A leucine at the very end of the target chain sat in the binding site, offering both an oily side chain to pack against and a backbone for hydrogen bonds. It belonged to an FAD-binding FR-type domain-containing protein from Bacteroidota, paired here with a 68-residue minibinder.

Target sequence: MPKTPKWMADAFEALFSGSYHPVQVTYTEMLTKTFKKVRFEGDLSKIKKHFSAGNIIEFRVSDTQFRHYTPSYFNQEKGVCEVLFYVHNQGVGSKWVEQLKVGDNYKLIGPGGKTALRTDVDFHFIFGDETSLGLMECLTREIPENYYCLAELDDKNLNIADELDFEIETCKKSTINKAQYAIEKTKEFLNNYQGNKENIAFYLTGNAKSIANLRNTLTKLGINQKTQIQTEPYWVEGKQGL

Starting binder: MNFDSSFLYLIVRRLLDEYELKGEELPDFSKERYERFDDAYDDPEADDYEEVMEEVAQFLDDDVERNQ

Folding the sequences together gives this model.
């Protein structure tokens, strides 16, 4: 993520204060060595745009930097937002997450972004990596049965599956051909899918190159990018944030 | 000026919504400019991604300076 001068970030906060919502950390738990569940609570009743599962929120994680996340749970009426953070010990965002503790006060920015649960389809294909598990939880809470979650996880992170309330299939990451193994799993899924493939919603999230490669494969297989595919890039290799 | 793209998108959507409620267009931010930004937001690997994000960040910087 590029940096914004502190005075500019302060000016944006003042000018767009209606999108900044005071919250307090009320619960934290390390589910594994690399995943931290955090609950934020505050008055979210003034948010004009109703939260849809898959929408993002943003936090100002330093004087000069912002990071976005997809809540694993969001209840506007109760004023509760939960995020499942991936703690990888690299960069300003991960350091900020590590320091979150009960009683800390922040401003929740949003909701925003383009990704949202599709309600007009028969089935949901949700792809991501460690950064996507919150989005998967949020979406699948609304989709009890007709979903497939495919997660590229490093071996050290596989134990998160035991902590999830939804089903995932995992695959390895490839440094040579981004999303290679996810593409193989996706082709298997499509070959075995018995319904109307035009009525599948795809949510491609996580690493920008993985997303691009999987999207390109899907379109070559006849999936309509404009009507069936939503993307939410969370990170790009070699960059701090997006 | 470099911002997180999701932050830029959130602020731009907020501004556009506010102007739409007033029946007005956001000054210096054409429909064509929005569509280019919207497409780039979906694809950080696109060749014009950095250019588009810098242009939007500069637009917002100019807007902030006018309103301080």
């Amino acid at each position: 993520m590029p940096k914004t001068p502190k005075w500019m970030a302060d000016a944006f906060e003042a000018l767009f204060s209606g999108s900044y919502h005071p919250v307090q950390v009320t619960y934290t738990e390390m589910l594994t060595k690399t995943f931290k569940k955090v609950r934020f609570e505050g008055d979210l009743s003034k948010i004009k745009k109703h939260f849809s599962a898959g929408n993002i929120i943003e936090f100002r994680v330093s004087d000069t930097q912002f990071r976005h996340y997809t809540p694993s749970y969001f209840n506007q009426e109760k004023g509760v937002c939960e995020v499942l953070f991936y703690v990888h010990n690299q960069g300003v965002g991960s350091k900020w997450v590590e320091q979150l503790k009960v009683g800390d006060n922040y401003k929740l920015i949003g909701p925003g972004g383009k990704t949202a649960l599709r309600t007009d389809v028969d089935f949901h294909f949700i792809f991501g990596d460690e950064t996507s598990l919150g989005l998967m939880e949020c979406l699948t809470r609304e989709i009890p049965e007709n979903y497939y979650c495919l997660a590229e996880l490093d071996d050290k992170n596989l134990n998160i599956a035991d902590e999830l309330d939804f089903e995932i299939e995992t695959c390895k990451k490839s440094t040579i051909n981004k999303a290679q193994y996810a593409i193989e799993k996706t082709k298997e899924f499509l070959n075995n899918y018995q319904g109307n493939k035009e009525n599948i919603a795809f949510y491609l999230t996580g690493n920008a190159k993985s997303i691009a490669n999987l999207r390109n494969t899907l379109t070559k297989l006849g999936i309509n990018q404009k009507t069936q595919i939503q993307t939410e890039p969370y990170w790009v290799e070699g960059k701090q944030g997006l | 000026m470099n911002f997180d793209s999701s932050f830029l998108y959130l602020i731009v959507r907020r501004l556009l919504d506010e102007y739409e409620l007033k029946g007005e267009e956001l000054p210096d931010f054409s429909k064509e400019r929005y569509e280019r930004f919207d497409d780039a937001y979906d694809d950080p690997e696109a060749d014009d991604y950095e250019e588009v994000m810098e242009e939007v960040a500069q637009f917002l910087d100019d807007d902030v300076e006018r309103n301080q």

All structures were modelled, so every verdict on binding is a prediction, not a measurement. Each trial made one edit to the current lead, the best design up to that point.

A quick pass on Pro44Ile predicted that it hurt binding badly. From a binder loop, Pro44 had nestled against the target's Ala208, Pro233, Val236 and terminal Leu242. With isoleucine, the binder could not be placed reliably. Proline's compact ring may have both shaped the loop and fitted a space that a branched side chain could not.

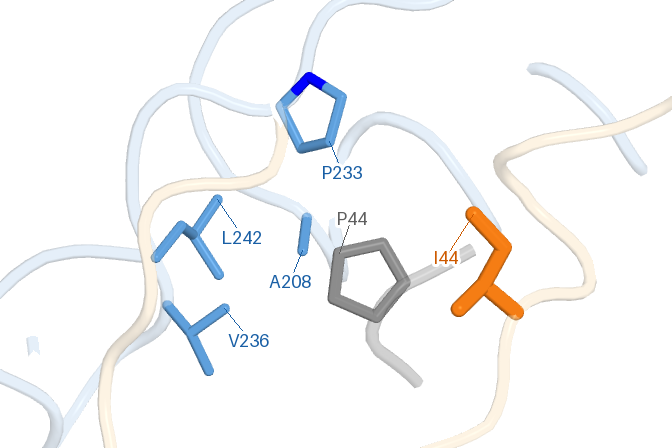
Pro44Ile laid onto the earlier pose, with the old side chain gray, the new one orange, and target Ala208, Pro233, Val236 and Leu242 blue. These views use one predicted model apiece and draw its polar contacts as dashes; only those that persist from model to model count as bonds in the text.

Against the current lead, Ile11Ser was predicted to leave binding about the same. Ile11, on the binder's first helix, had leaned on target Phe16, whereas serine touched target Phe12. Binder Asp4 and Ser6 gained hydrogen bonds to the target backbone, perhaps offsetting the loss of nonpolar surface. The edit was not kept.

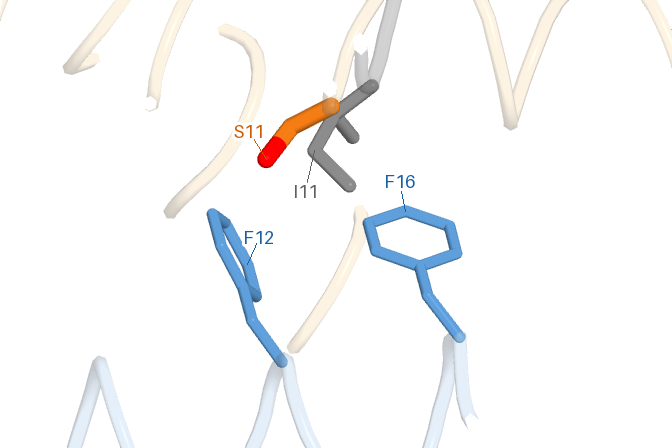
Ile11Ser beside target Phe12 and Phe16.

Adding Asn67Ser made no real difference to computed binding. Near the end of the binder's third helix, Asn67 had rested on target Leu15, while the shorter serine found no lasting partner. That contact apparently counted for little, and the lead stayed as it was.

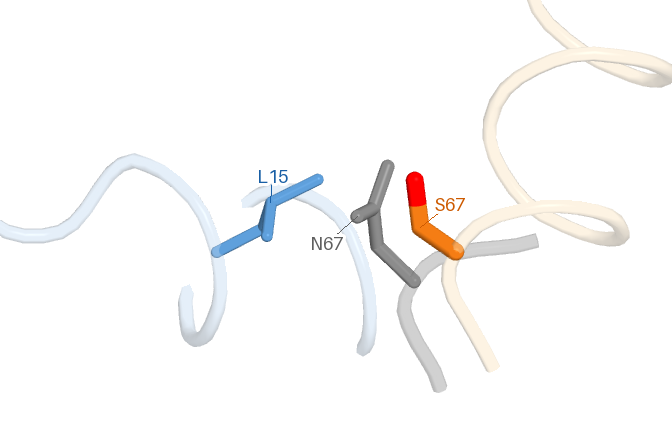
Asn67Ser with target Leu15.

The modelled interaction with the target benefited from Asp61Ala, and this variant became the current lead. Aspartate on the third helix had pressed against target Met8. Alanine only grazed it, and binder Arg14 picked up packing on target Phe16. The gain plausibly came from removing a charge from oily surroundings, or from alanine's greater liking for helices.

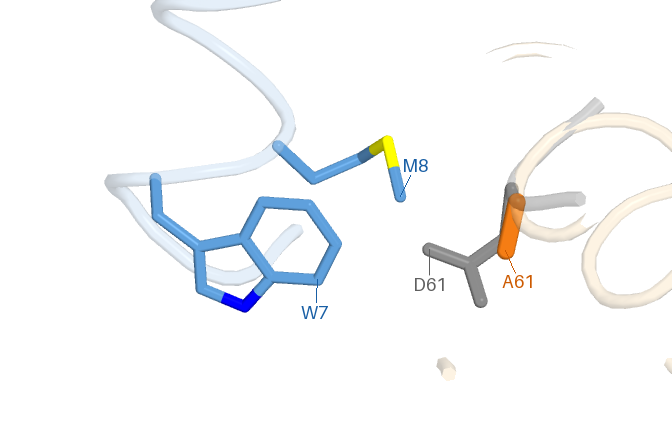
Asp61Ala near target Trp7 and Met8.

The Tyr49Phe variant lost predicted affinity and was dropped. Tyr49, on the binder's third helix, had hydrogen-bonded to the backbone of target Leu242. Phenylalanine lacks the necessary hydroxyl and made no persistent contact. Backbone hydrogen bonds from binder Phe7 to target Glu58 and from binder Asp42 to target Thr231 also went, suggesting that the hydroxyl had helped seat this lead.

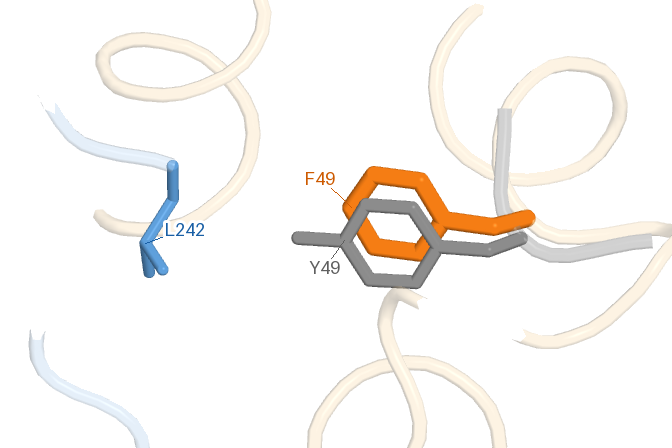
Tyr49Phe with target Leu242.

Within the binder's opening loop, Phe3Glu strongly disfavored binding in the model and was set aside. The ring had lain against target Thr4 and Met8, but the glutamate variant gave no trustworthy bound arrangement. A likely reason is that a carboxylate is costly to pull out of water and cannot replace aromatic packing.

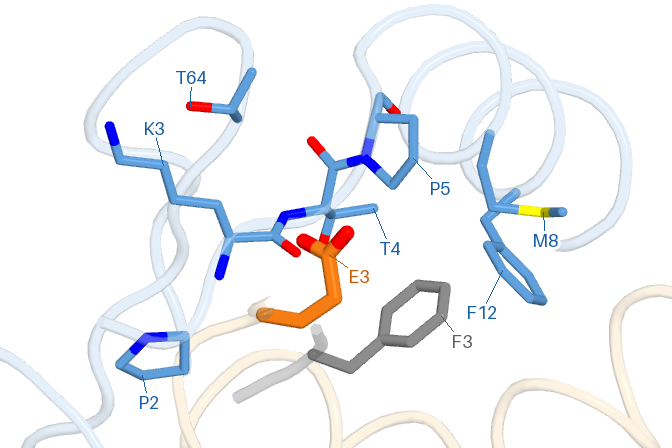
Phe3Glu laid onto the earlier pose, among target residues including Thr4, Met8 and Phe12.

On a quick pass, Asp42Gly seemed neutral for predicted binding. This second-helix position lost its salt bridge to target Lys114 but kept a backbone hydrogen bond to target Thr231, while binder Tyr41 gained packing on target Glu232. The salt bridge may have been dispensable, or its loss compensated. The lead retained aspartate.

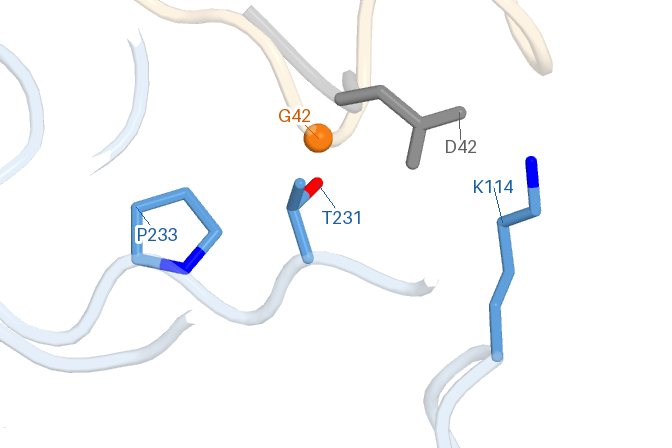
Asp42Gly with target Lys114, Thr231 and Pro233.

Compared with the current lead, Phe7Tyr was predicted to bind about equally well. On the first helix, phenylalanine had packed against target Phe12 and Phe66, with a backbone hydrogen bond to Glu58. Tyrosine kept that packing, extended it to target Tyr20, Glu58 and Ile109, and hydrogen-bonded to Tyr20 instead. The cost of burying a hydroxyl may have cancelled the extra contacts, and the edit was not carried forward.

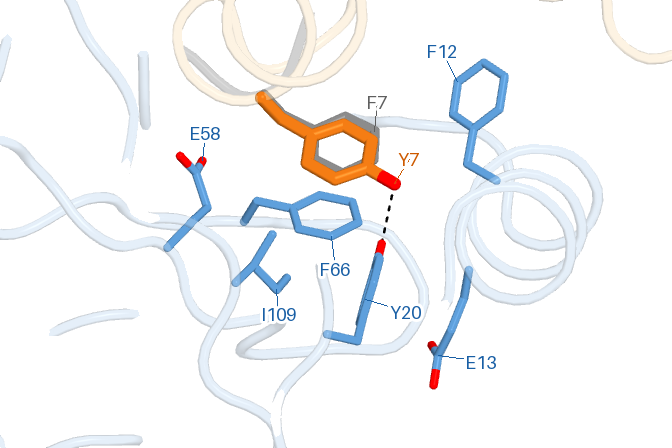
Phe7Tyr among target Phe12, Tyr20, Glu58, Phe66 and Ile109.

Adding Asp4Pro was expected to make binding tighter, and it joined the lead. In the opening loop, aspartate had touched target Phe66 while holding its negative charge close to target Glu58. Proline packed on both Phe66 and Leu242 of the target, and the neighbouring binder Phe3 also reached Phe66. Relief of charge repulsion, better packing and a stiffer loop could each have contributed.

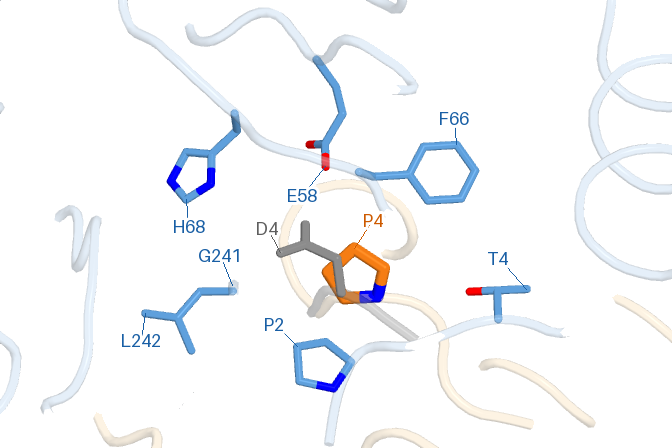
Asp4Pro among target residues including Glu58, Phe66 and Leu242.

The computed interaction between the target and the Asp63Tyr variant improved, making it the current lead. Aspartate at this third-helix position had made no consistent contact, but tyrosine lay against target Leu15 and Phe16. Its large ring probably helped by covering a hydrophobic patch on the target helix that a short, charged side chain could not use.

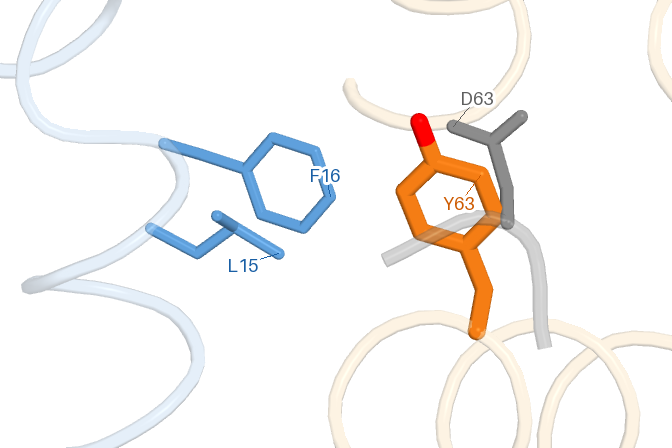
Asp63Tyr beside target Leu15 and Phe16.

The Val64Leu variant lost affinity in the prediction and was not kept. Binder Val64 had fitted against Ala11, Phe12, Leu15 and Phe16 on that same target helix, and leucine retained all but Phe16. Both side chains are hydrophobic, so shape was the likelier problem: the longer leucine may have sat awkwardly between closely packed helices.

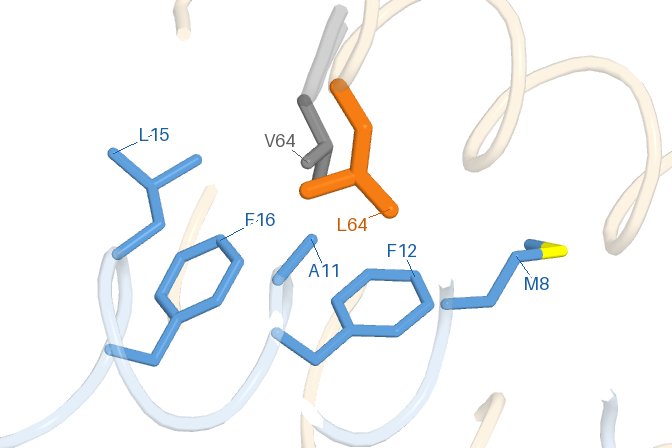
Val64Leu with target Met8, Ala11, Phe12, Leu15 and Phe16.

At the same spot in the binding region, Val64Arg was predicted to disfavor binding heavily, leaving the lead unchanged. Arginine abandoned valine's partners for target Trp7, and the binder shifted on the target. Presumably the snug, nonpolar space could accommodate neither its length nor its charge.

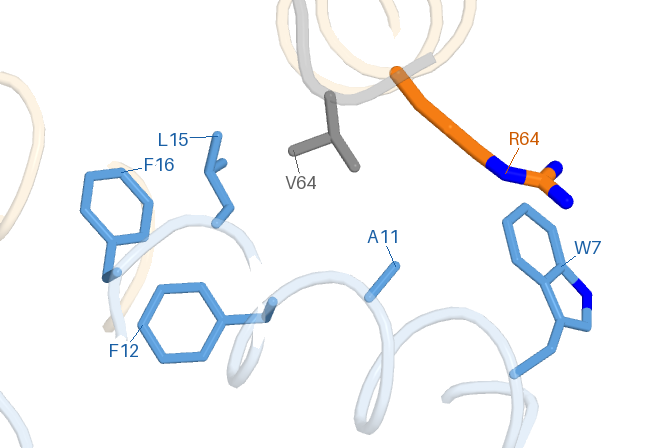
Val64Arg with target Trp7, Ala11, Phe12, Leu15 and Phe16.

A quick look at Phe3Ser showed a large drop in predicted binding. In the current lead, binder Phe3 touched target Thr4, Met8, Phe12 and Phe66. Serine instead contacted and hydrogen-bonded to target His68, and binder Asn2 lost its hold on target Pro2 and Lys3. As with glutamate, a polar side chain seemed unable to anchor the loop as the ring had, so phenylalanine stayed.

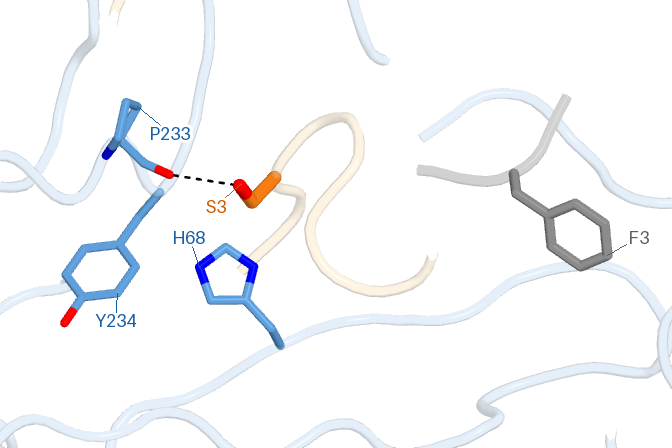
Phe3Ser with the old binder laid onto the new pose, near target His68, Pro233 and Tyr234.

Against the current lead, Glu50Asp was predicted to give a better binder, and it was carried forward. Both acids formed a salt bridge from the third helix to target Lys239, so the local contact did not explain the gain. Elsewhere, binder Phe7 regained its backbone hydrogen bond to target Glu58, and binder Leu10 and Tyr41 packed on target Ile56 and Glu232, respectively, though other contacts were lost. The shorter side chain may have let the binder settle differently.

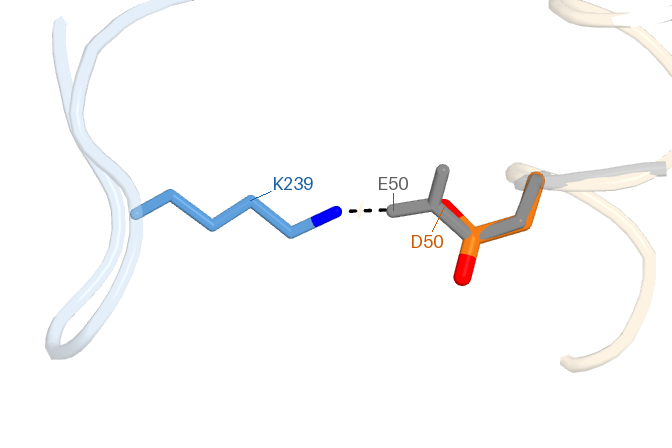
Glu50Asp with target Lys239.

Adding Phe3Tyr was expected to weaken binding, and it was not adopted. Tyrosine touched the same target residues as before: Thr4, Met8, Phe12 and Phe66. Farther away, binder Ser5 and Ser6 gained hydrogen bonds to target Leu242, while binder Phe7 lost its bond to target Glu58 and binder Pro44 slipped off target Val236. These mixed changes gave no clear cause, but a hydroxyl in a nonpolar pocket would fit the larger penalties for glutamate and serine.

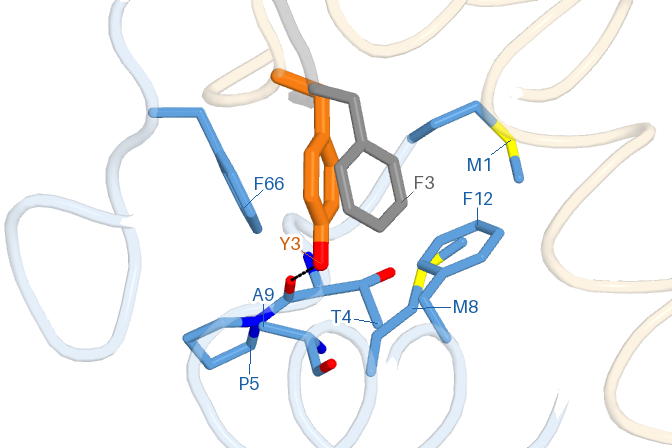
Phe3Tyr among target residues including Thr4, Met8, Phe12 and Phe66.

The best design overall was Asp4Pro/Glu50Asp/Asp61Ala/Asp63Tyr. It ranked far above the start in predicted binding, and its interface was modelled with confidence.

Final binder: MNFPSSFLYLIVRRLLDEYELKGEELPDFSKERYERFDDAYDDPEADDYDEVMEEVAQFLADYVERNQ

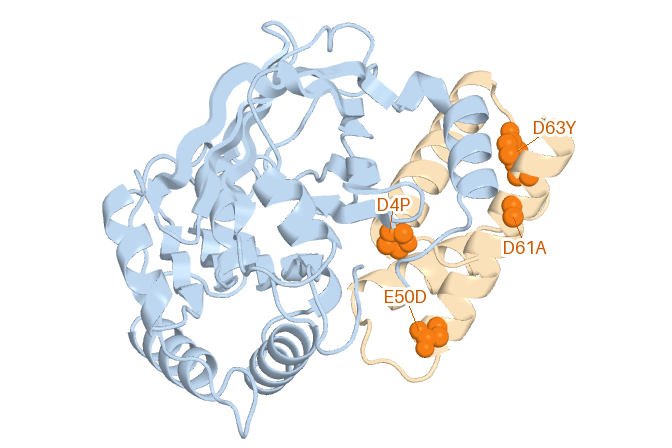
The whole final complex, with the target pale blue, the binder pale orange and side chains that differ from the start as orange spheres.

For this target, the predictions favored close nonpolar packing along the helix bearing Met8, Phe12, Leu15 and Phe16, and on nearby Phe66. On the binder, that meant phenylalanine at position 3, compact valine at 64, small uncharged alanine at 61 and tyrosine's ring at 63. Around target Leu242, they favored prolines at binder positions 4 and 44 and tyrosine over phenylalanine at 49, with the shorter acid at 50 facing target Lys239. Binder positions 7, 11, 42 and 67 each tolerated the one substitution tried, without benefit.

The things to avoid on the binder, by the same predictions, were polar groups at position 3, longer or charged side chains at 64, isoleucine in place of the loop proline at 44, and acids beside the target's Glu58 or Met8.